User: What surface does this minibinder cover on its target, a bacterial STAS/SEC14 domain-containing protein?

Target: MTIDVKGWPIVQMCFRGVITQPQFEHWLATLTDCIARNEPFAVITLSEEPLTLPDGYRQLEAVWYKQYKQPFASACKGLARIASDDAQFAKLNTPAMHKAWGCPYFVCRDLASAERWAAEQL

Starting binder: SREELFKRIAEALERLYSNGMMFGLSFMEIASEVMDELGLGEDAEEEVEDILEEILAAADNDEELREYVRRAARQ

The predicted pose of the binder on its target:
């Protein structure tokens, strides 16, 4: 499975492999569904290599964010990213990355840390 | 001007590519990185996002986008 989504109210999302445009659109629809529950939630993301995102995925995101950026920031109480190595940790842990999603944000190296942090935000 | 901001954004994107930062970043993450690099605040956010959306629409993949960005940064 290229995008695996599980759990509530801590939603774990794992990305791997060659992601198609329909799979990416489905993932955006899943985020919309999380918002539509009208309950606080948190997100944990993990990416596995190799990972290929579909052509034009950022345009799909741009369209989605025009509608859902503020509802997402209001409903999502925390976004935790699991970095696989020091380079990815540094890439994900810039001041700009901490501001990008509009909600509390955390970068760590393992699932247990992500789960603990996410639970504390709820 | 919008033309000046467009060029500054293209230059910021070119630097993000050179630093290895672009792969896998979402639209909002790129927007945030660009705004931070340019020292821009929330009042510029909508215009930056509009220009980024225009730039992203110019290419179908990262290889084409990187080349487009390089040309736009030079003028």

Expert: It covers the target's helix from Tyr57 to Lys69 and a second patch from Lys91 to Trp101, along with Arg81. The surface mixes positive charges with nonpolar side chains. All structures and binding effects here are computed predictions, with no experiment behind them.

Each design starts from the best design so far, and its edits carry forward only if it improves on that. Edited residues belong to the binder, and the partners they touch belong to the target.

User: What does F27L/A59S/D62W do?

Expert: Phe27 rests against Ala62 and Tyr65, with a backbone hydrogen bond to Glu61. Ala59 grazes Gln59, and the binder's Asp62 forms a salt bridge with Arg58. Predicted binding is much weaker. Leu27 retains only Ala62, while Ser59 and Trp62 find no lasting partner. Losing both aromatic packing and a charge pair probably hurts, and the binder's Asp60 now sits near the like-charged target Asp55.

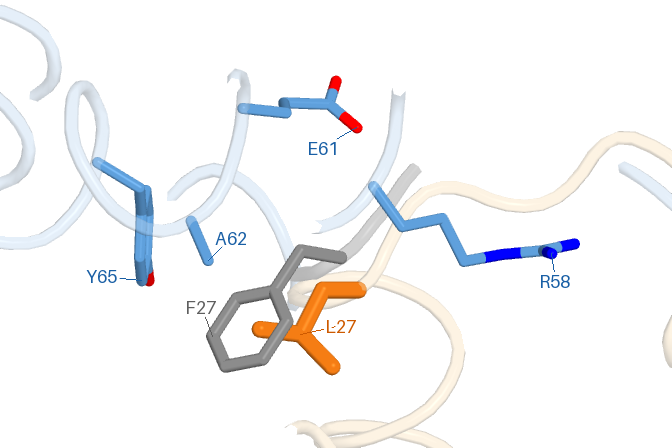
F27L is shown with the old side chain gray, the new one orange, and target Arg58, Glu61, Ala62 and Tyr65 blue. Only one of the repeated predictions is pictured each time, with dashes for its possible hydrogen bonds; only those that persist from model to model count as bonds in the text.

User: And L25A/F27Y?

Expert: Leu25, in a loop, lies against Lys91 and Met97 while its backbone bonds to Tyr57 and Arg58. Phe27, in helix 2, meets Glu61, Ala62 and Tyr65. The predicted effect is positive, making this the best design so far. Ala25 gives up the packing but keeps the backbone bonds, and Tyr27 adds packing against Arg58 and Glu61. The ring's broader coverage may explain the gain, though either edit could contribute.

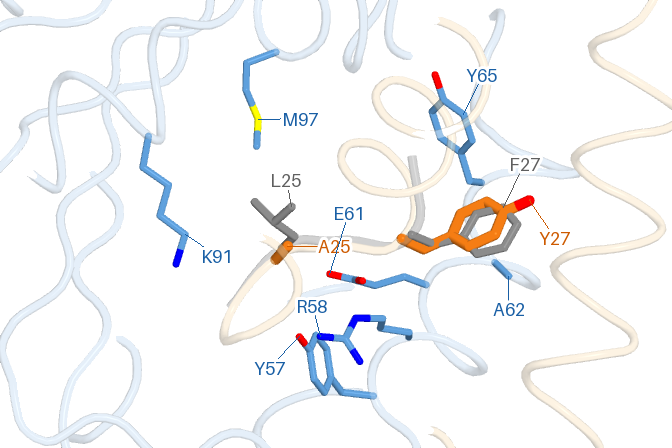
F27Y and L25A appear among target Tyr57, Arg58, Glu61, Tyr65, Lys91 and Met97.

User: What about Y27F/M28Q?

Expert: Tyr27 spans Arg58, Glu61, Ala62 and Tyr65, and its neighbor Met28 touches Glu61, Tyr65 and Trp101. Binding is predicted to be far weaker. Phe27 loses Arg58, and Gln28 loses Glu61. The missing hydroxyl may matter, as may putting a polar amide between aromatic rings that suit methionine.

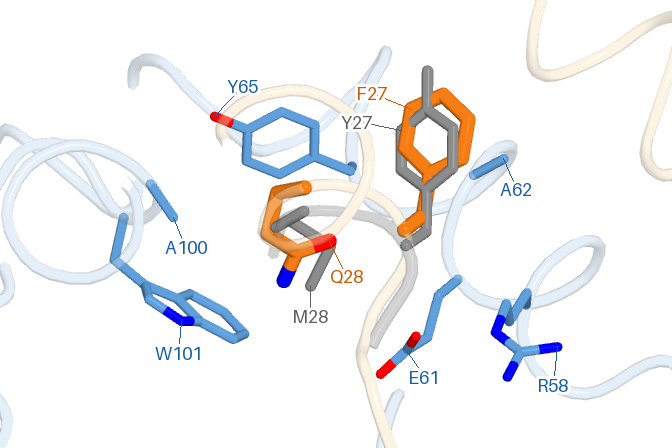
Y27F and M28Q are drawn with target Arg58, Glu61, Tyr65 and Trp101.

User: How does E53D/L56M fare?

Expert: In helix 3, Glu53 touches Ala62 and pairs with Lys66, while Leu56 leans on Arg58. Predicted binding is about the same, so neither edit is kept. The shorter Asp53 leaves Ala62 but holds the salt bridge. Met56 still meets Arg58 and adds a backbone bond to Gln59. Preserving charge and nonpolar character seems sufficient here.

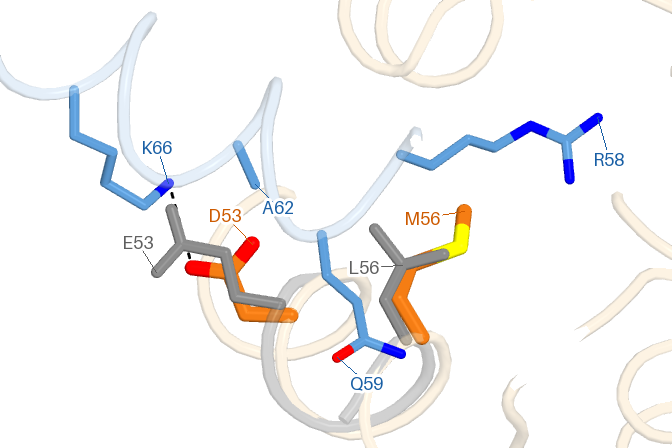
L56M and E53D face target Arg58, Gln59, Ala62 and Lys66.

User: What happens with M21D/D60T?

Expert: Both sit in loops, Met21 against Lys91 and Asp60 just brushing Asp55 and Gly56. The predicted effect is negative. Thr60 is equally peripheral, but Asp21 hardly reaches Lys91, and the binder's Phe23 loses its backbone bond to that lysine. Nonpolar contact with the lysine may serve better here than an opposite charge.

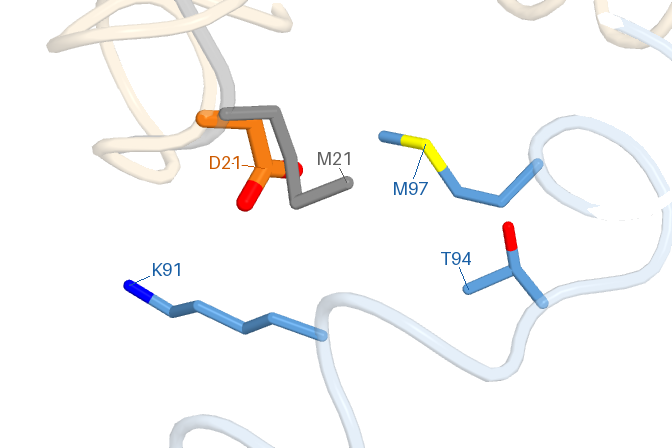
M21D is shown beside target Lys91, Thr94 and Met97.

User: And E29L/E33V/D62Y?

Expert: Glu29, in helix 2, pairs with Arg81, hydrogen-bonds to Trp101 and nestles against Met97 and Ala100. Glu33 bonds to Thr94 and touches Ala96, and Asp62 pairs with Arg58. Predicted binding is far weaker. No reliable bound arrangement emerges, so the new contacts are unknown. Removing three acids facing a positive surface is a plausible cause.

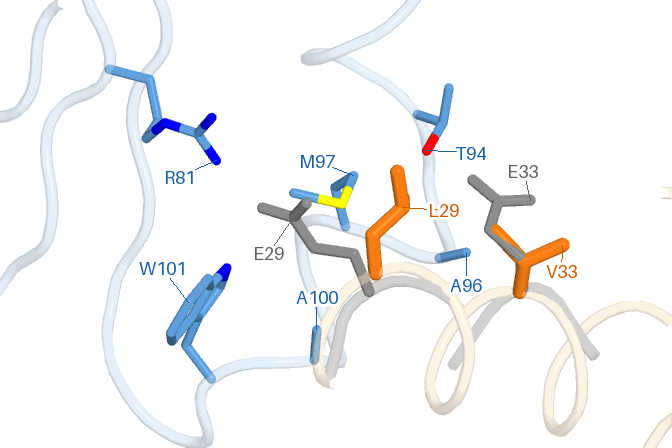
E29L and E33V appear with target Arg81, Thr94, Ala96 and Trp101.

User: What does A25W/I30W/E33W do?

Expert: Ala25 bonds through its backbone to Tyr57 and Arg58, Ile30 rests on Arg58, and Glu33 meets Thr94 and Ala96. The predicted effect is strongly negative. The tryptophans touch Met97, Arg58 and Ala96 respectively, but the Thr94 bond disappears. Binder Met21 and Phe23 also lose Lys91, and Tyr27 loses Arg58, suggesting that the bulk displaces neighbors.

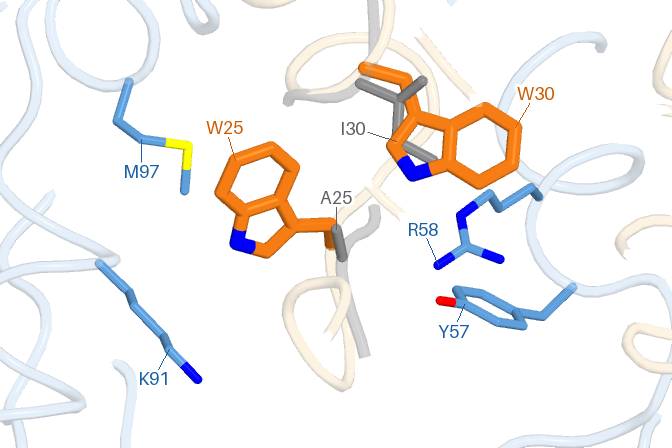
A25W and I30W are drawn with target Tyr57, Arg58, Lys91 and Met97.

User: What about F23E/G24H/D36E?

Expert: Phe23 has a backbone bond to Lys91, and Gly24 only skims Leu53, Tyr57 and Arg58. Asp36 touches Ala96 and pairs with Lys99. Predicted binding is stronger, and this becomes the best design so far. His24 lies against Leu51 and Leu53 and hydrogen-bonds to the Leu51 backbone. Glu23 merely grazes Lys91, and Glu36 keeps the old partners. Histidine's reach onto a target loop is a likely contributor, though it is not isolated.

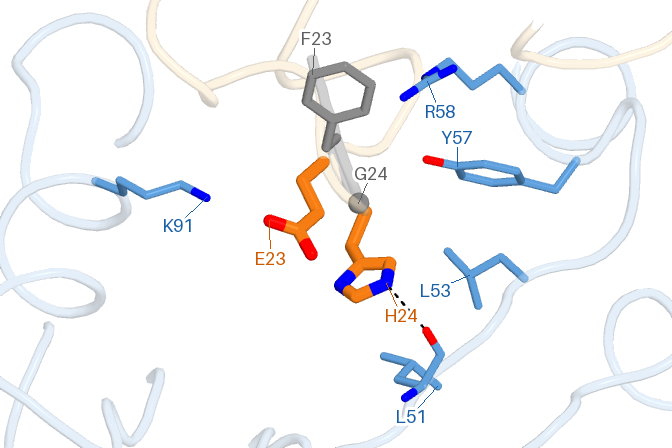
G24H and F23E appear near target Leu51, Leu53 and Lys91.

User: How does E33F/D62F fare?

Expert: Glu33 bonds to Thr94 beside Ala96, and Asp62, in helix 4, pairs with Arg58. Much weaker binding is predicted. Phe33 scarcely reaches Ala96, and Phe62 has no stable contact. The rings apparently offer nothing to replace the lost hydrogen bond and salt bridge.

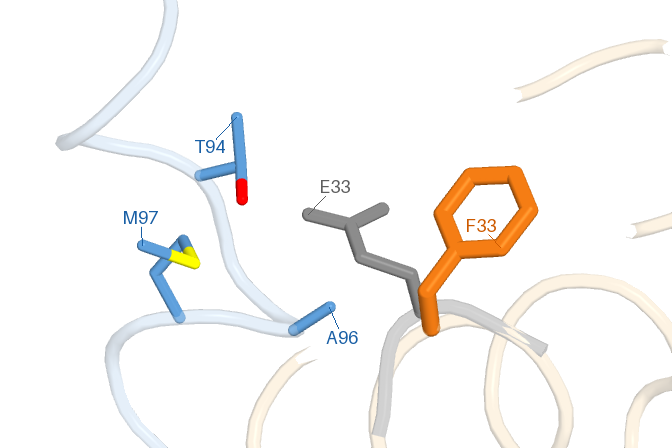
E33F is shown with target Thr94, Ala96 and Met97.

User: And A25E/Y27E/E33K?

Expert: Ala25 bonds to Tyr57 and Arg58, Tyr27 covers Arg58, Glu61 and Ala62, and Glu33 meets Thr94 and Ala96. The predicted effect is large and negative. Glu25 loses Tyr57, Glu27 loses Arg58, and Lys33 trades its partners for Met97. Binder Met21 and Met22 lose contacts too. A disturbed loop and an acid beside the target's Glu61 could both contribute.

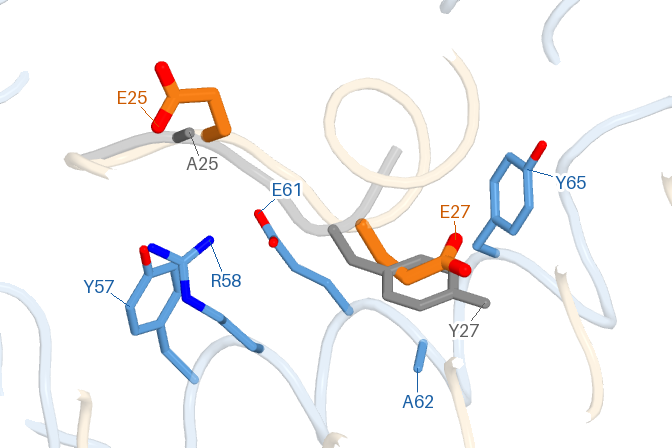
Y27E and A25E are drawn with target Tyr57, Arg58, Glu61 and Ala62.

User: What happens with G20Q/A25Y?

Expert: Both loop residues bond through their backbones, Gly20 to Lys91 and Ala25 to Tyr57 and Arg58. Predicted binding weakens sharply. Tyr25 keeps its bonds and adds Met97 and the Lys91 backbone, but Gln20 loses its bond and binder Met21 slips off Lys91. The loop may need glycine's flexibility or lack room for a ring.

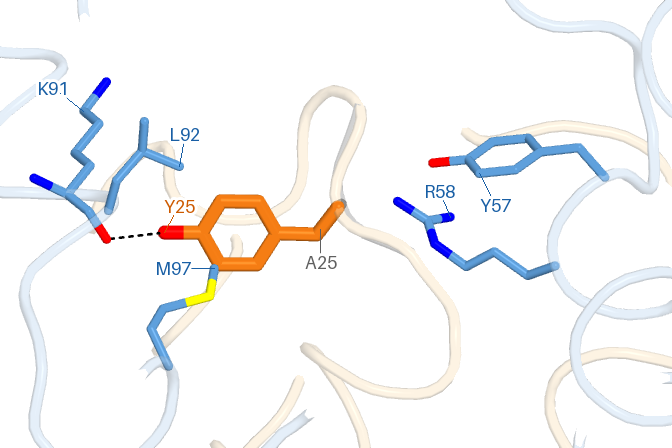
A25Y appears among target Tyr57, Arg58, Lys91 and Met97.

User: What does I30W/S32M do?

Expert: Ile30 rests on Arg58. Ser32 sits against Ala96 and Ala100 and bonds to the Ala96 backbone. Binding is predicted to be much weaker. Trp30 still meets Arg58, while Met32 adds Lys99 but loses the hydrogen bond. Larger side chains may keep helix 2 from seating closely.

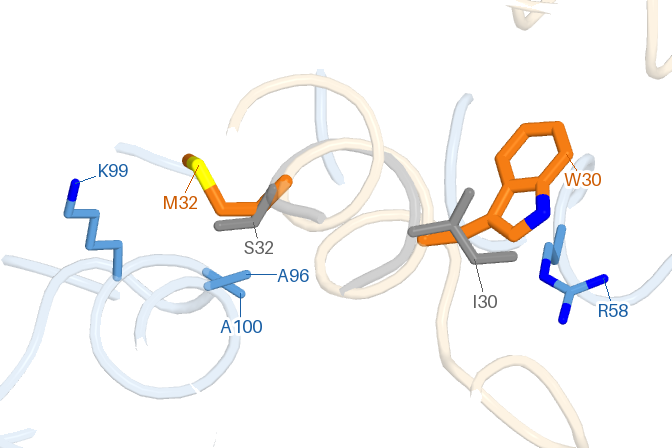
S32M and I30W face target Arg58, Ala96, Lys99 and Ala100.

User: What about L56F/N61I?

Expert: The binder's Leu56 leans on Arg58, and its loop residue Asn61 on Asp55. Predicted binding is weaker. Phe56 keeps Arg58, but Ile61 makes little contact with Asp55. A nonpolar side chain may suit that acid poorly, or the rigid ring may fit less well than leucine.

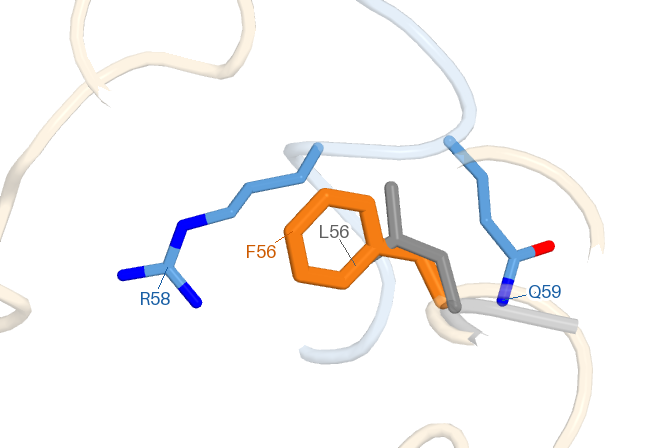
L56F is shown beside target Arg58 and Gln59.

User: And E23Q/I30R?

Expert: Glu23 grazes Lys91, and Ile30 lies against Arg58. The predicted effect is strongly negative. Gln23 has no lasting partner. Arg30 bonds to Tyr57 but puts its positive charge beside Arg58, while binder Ala25 loses Tyr57 and Tyr27 loses Arg58. Repulsion at the center of the interface is the likely problem.

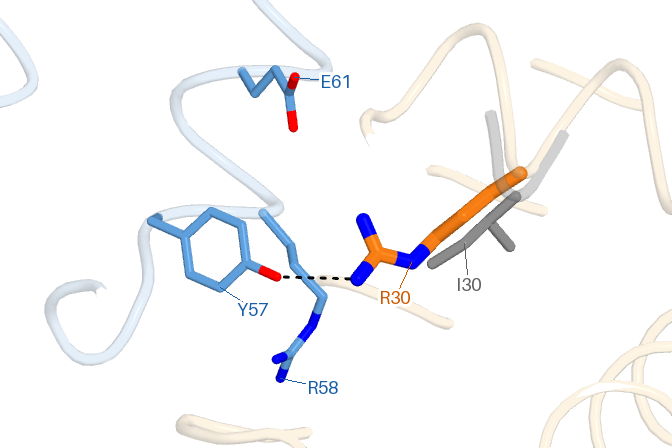
I30R appears with target Tyr57, Arg58 and Glu61.

User: How does E36S/E45Q fare?

Expert: Glu36 touches Ala96 and pairs with Lys99, and Glu45, in helix 3, pairs with Lys69. Predicted binding is essentially unchanged, and the edits are not kept. Both salt bridges vanish, leaving Ser36 brushing Ala96 and Gln45 brushing Lys69. These pairs seem to add little, perhaps because water competes for their charges.

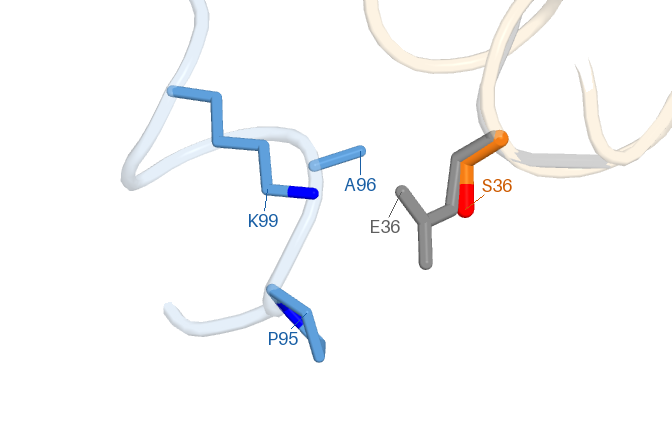
E36S is drawn with target Pro95, Ala96 and Lys99.

User: What happens with S32A/E45P?

Expert: Ser32 bonds to the Ala96 backbone and touches Ala100, while Glu45 pairs with Lys69. Weaker binding is predicted. Ala32 keeps the packing without the hydrogen bond, and Pro45 makes no steady contact. The missing hydroxyl could be responsible, as could proline straining helix 3.

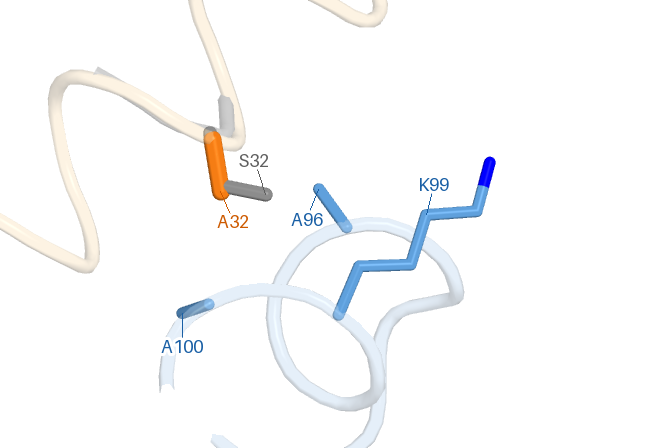
S32A sits beside target Ala96, Lys99 and Ala100.

User: What does E29K/L65F do?

Expert: Glu29 engages Arg81, Met97, Ala100 and Trp101, while the binder's Leu65 only skims Arg58. The predicted effect is negative. Lys29 retains just Met97 and finds the Lys91 backbone, and Phe65 stays marginal. Reversing the charge removes the Arg81 salt bridge and Trp101 hydrogen bond, which probably outweighs the new contact.

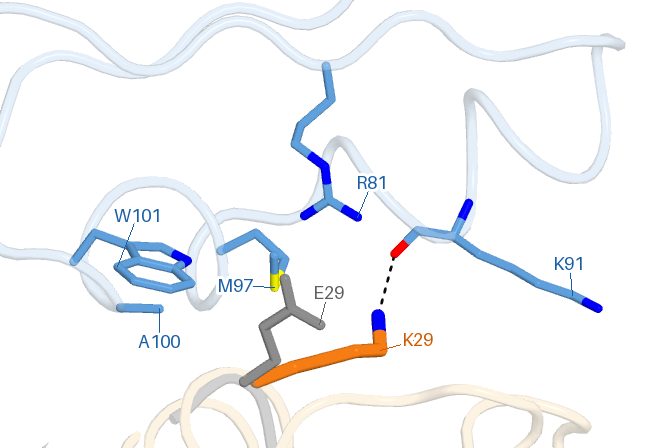
E29K appears among target Arg81, Lys91, Met97 and Trp101.

User: And E45W/D62Q?

Expert: Glu45 pairs with Lys69, and Asp62 with Arg58. Predicted binding is far weaker. Trp45 rests on Tyr65, Gln62 only brushes Asp55 and Tyr57, and binder Gly20 loses its Lys91 bond. Since the Lys69 pair seems dispensable, suspicion falls on the lost Arg58 bridge, though tryptophan's bulk may also hurt.

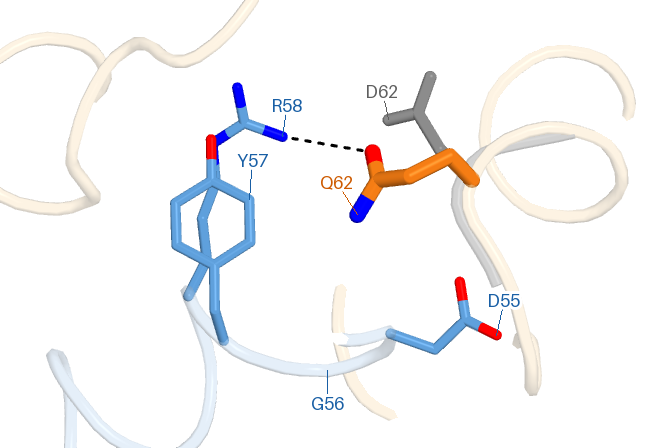
D62Q is shown with target Asp55, Gly56, Tyr57 and Arg58.

User: What about E45H/L56Y?

Expert: Glu45 pairs with Lys69, and Leu56 leans on Arg58. A strongly negative effect is predicted. His45 has no stable partner, and Tyr56 meets Arg58 and Gln59. Binder His24 shifts from Leu51 toward Arg81 and Gln88, and Gly20 loses Lys91. The ring may alter how the binder sits, but the local contacts do not explain so large a loss.

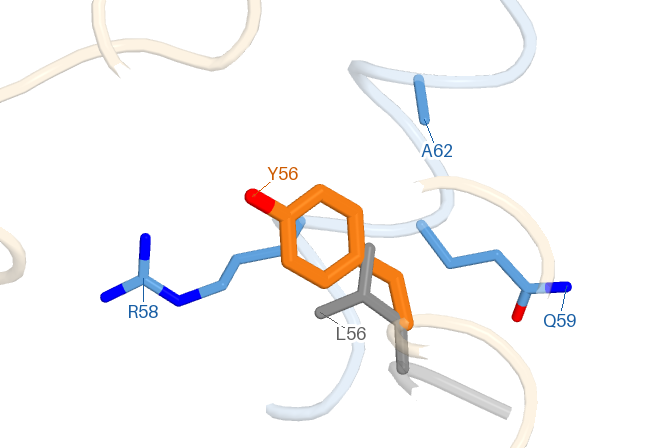
L56Y is drawn with target Arg58, Gln59 and Ala62.

User: Which design is best overall?

Expert: It carries F23E/G24H/L25A/F27Y/D36E, with a confidently modelled interface and much stronger predicted binding than the start.

Final binder: SREELFKRIAEALERLYSNGMMEHASYMEIASEVMEELGLGEDAEEEVEDILEEILAAADNDEELREYVRRAARQ

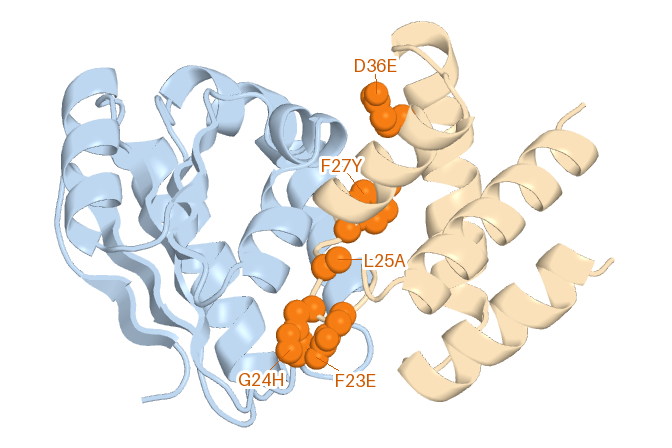
The final complex shows the target in pale blue and the binder in pale orange, with side chains that differ from the start as orange spheres.

User: What does this target want from a binder?

Expert: The predictions favor surrounding the target's Arg58 with backbone bonds from binder positions 22 and 25, tyrosine at 27, nonpolar side chains without rings at 30 and 56, and an acid at 62. In the binder's loop, they favor Gly20 and Met21 at target Lys91, histidine at 24 reaching Leu51 and Leu53, and a small residue at 25. Along helix 2, they favor Met28 against Tyr65 and Trp101, Glu29 for Arg81 and Trp101, Ser32 for the Ala96 backbone, and Glu33 for Thr94.

The salt bridges from binder positions 36 and 45 appear optional, and either acid serves at 53. Because the edits come in groups, these preferences are inferences. The predictions disfavor rings at 25, 30, 33 and 56, positive charge at 29 or 30, and removing the acid at 33 or 62.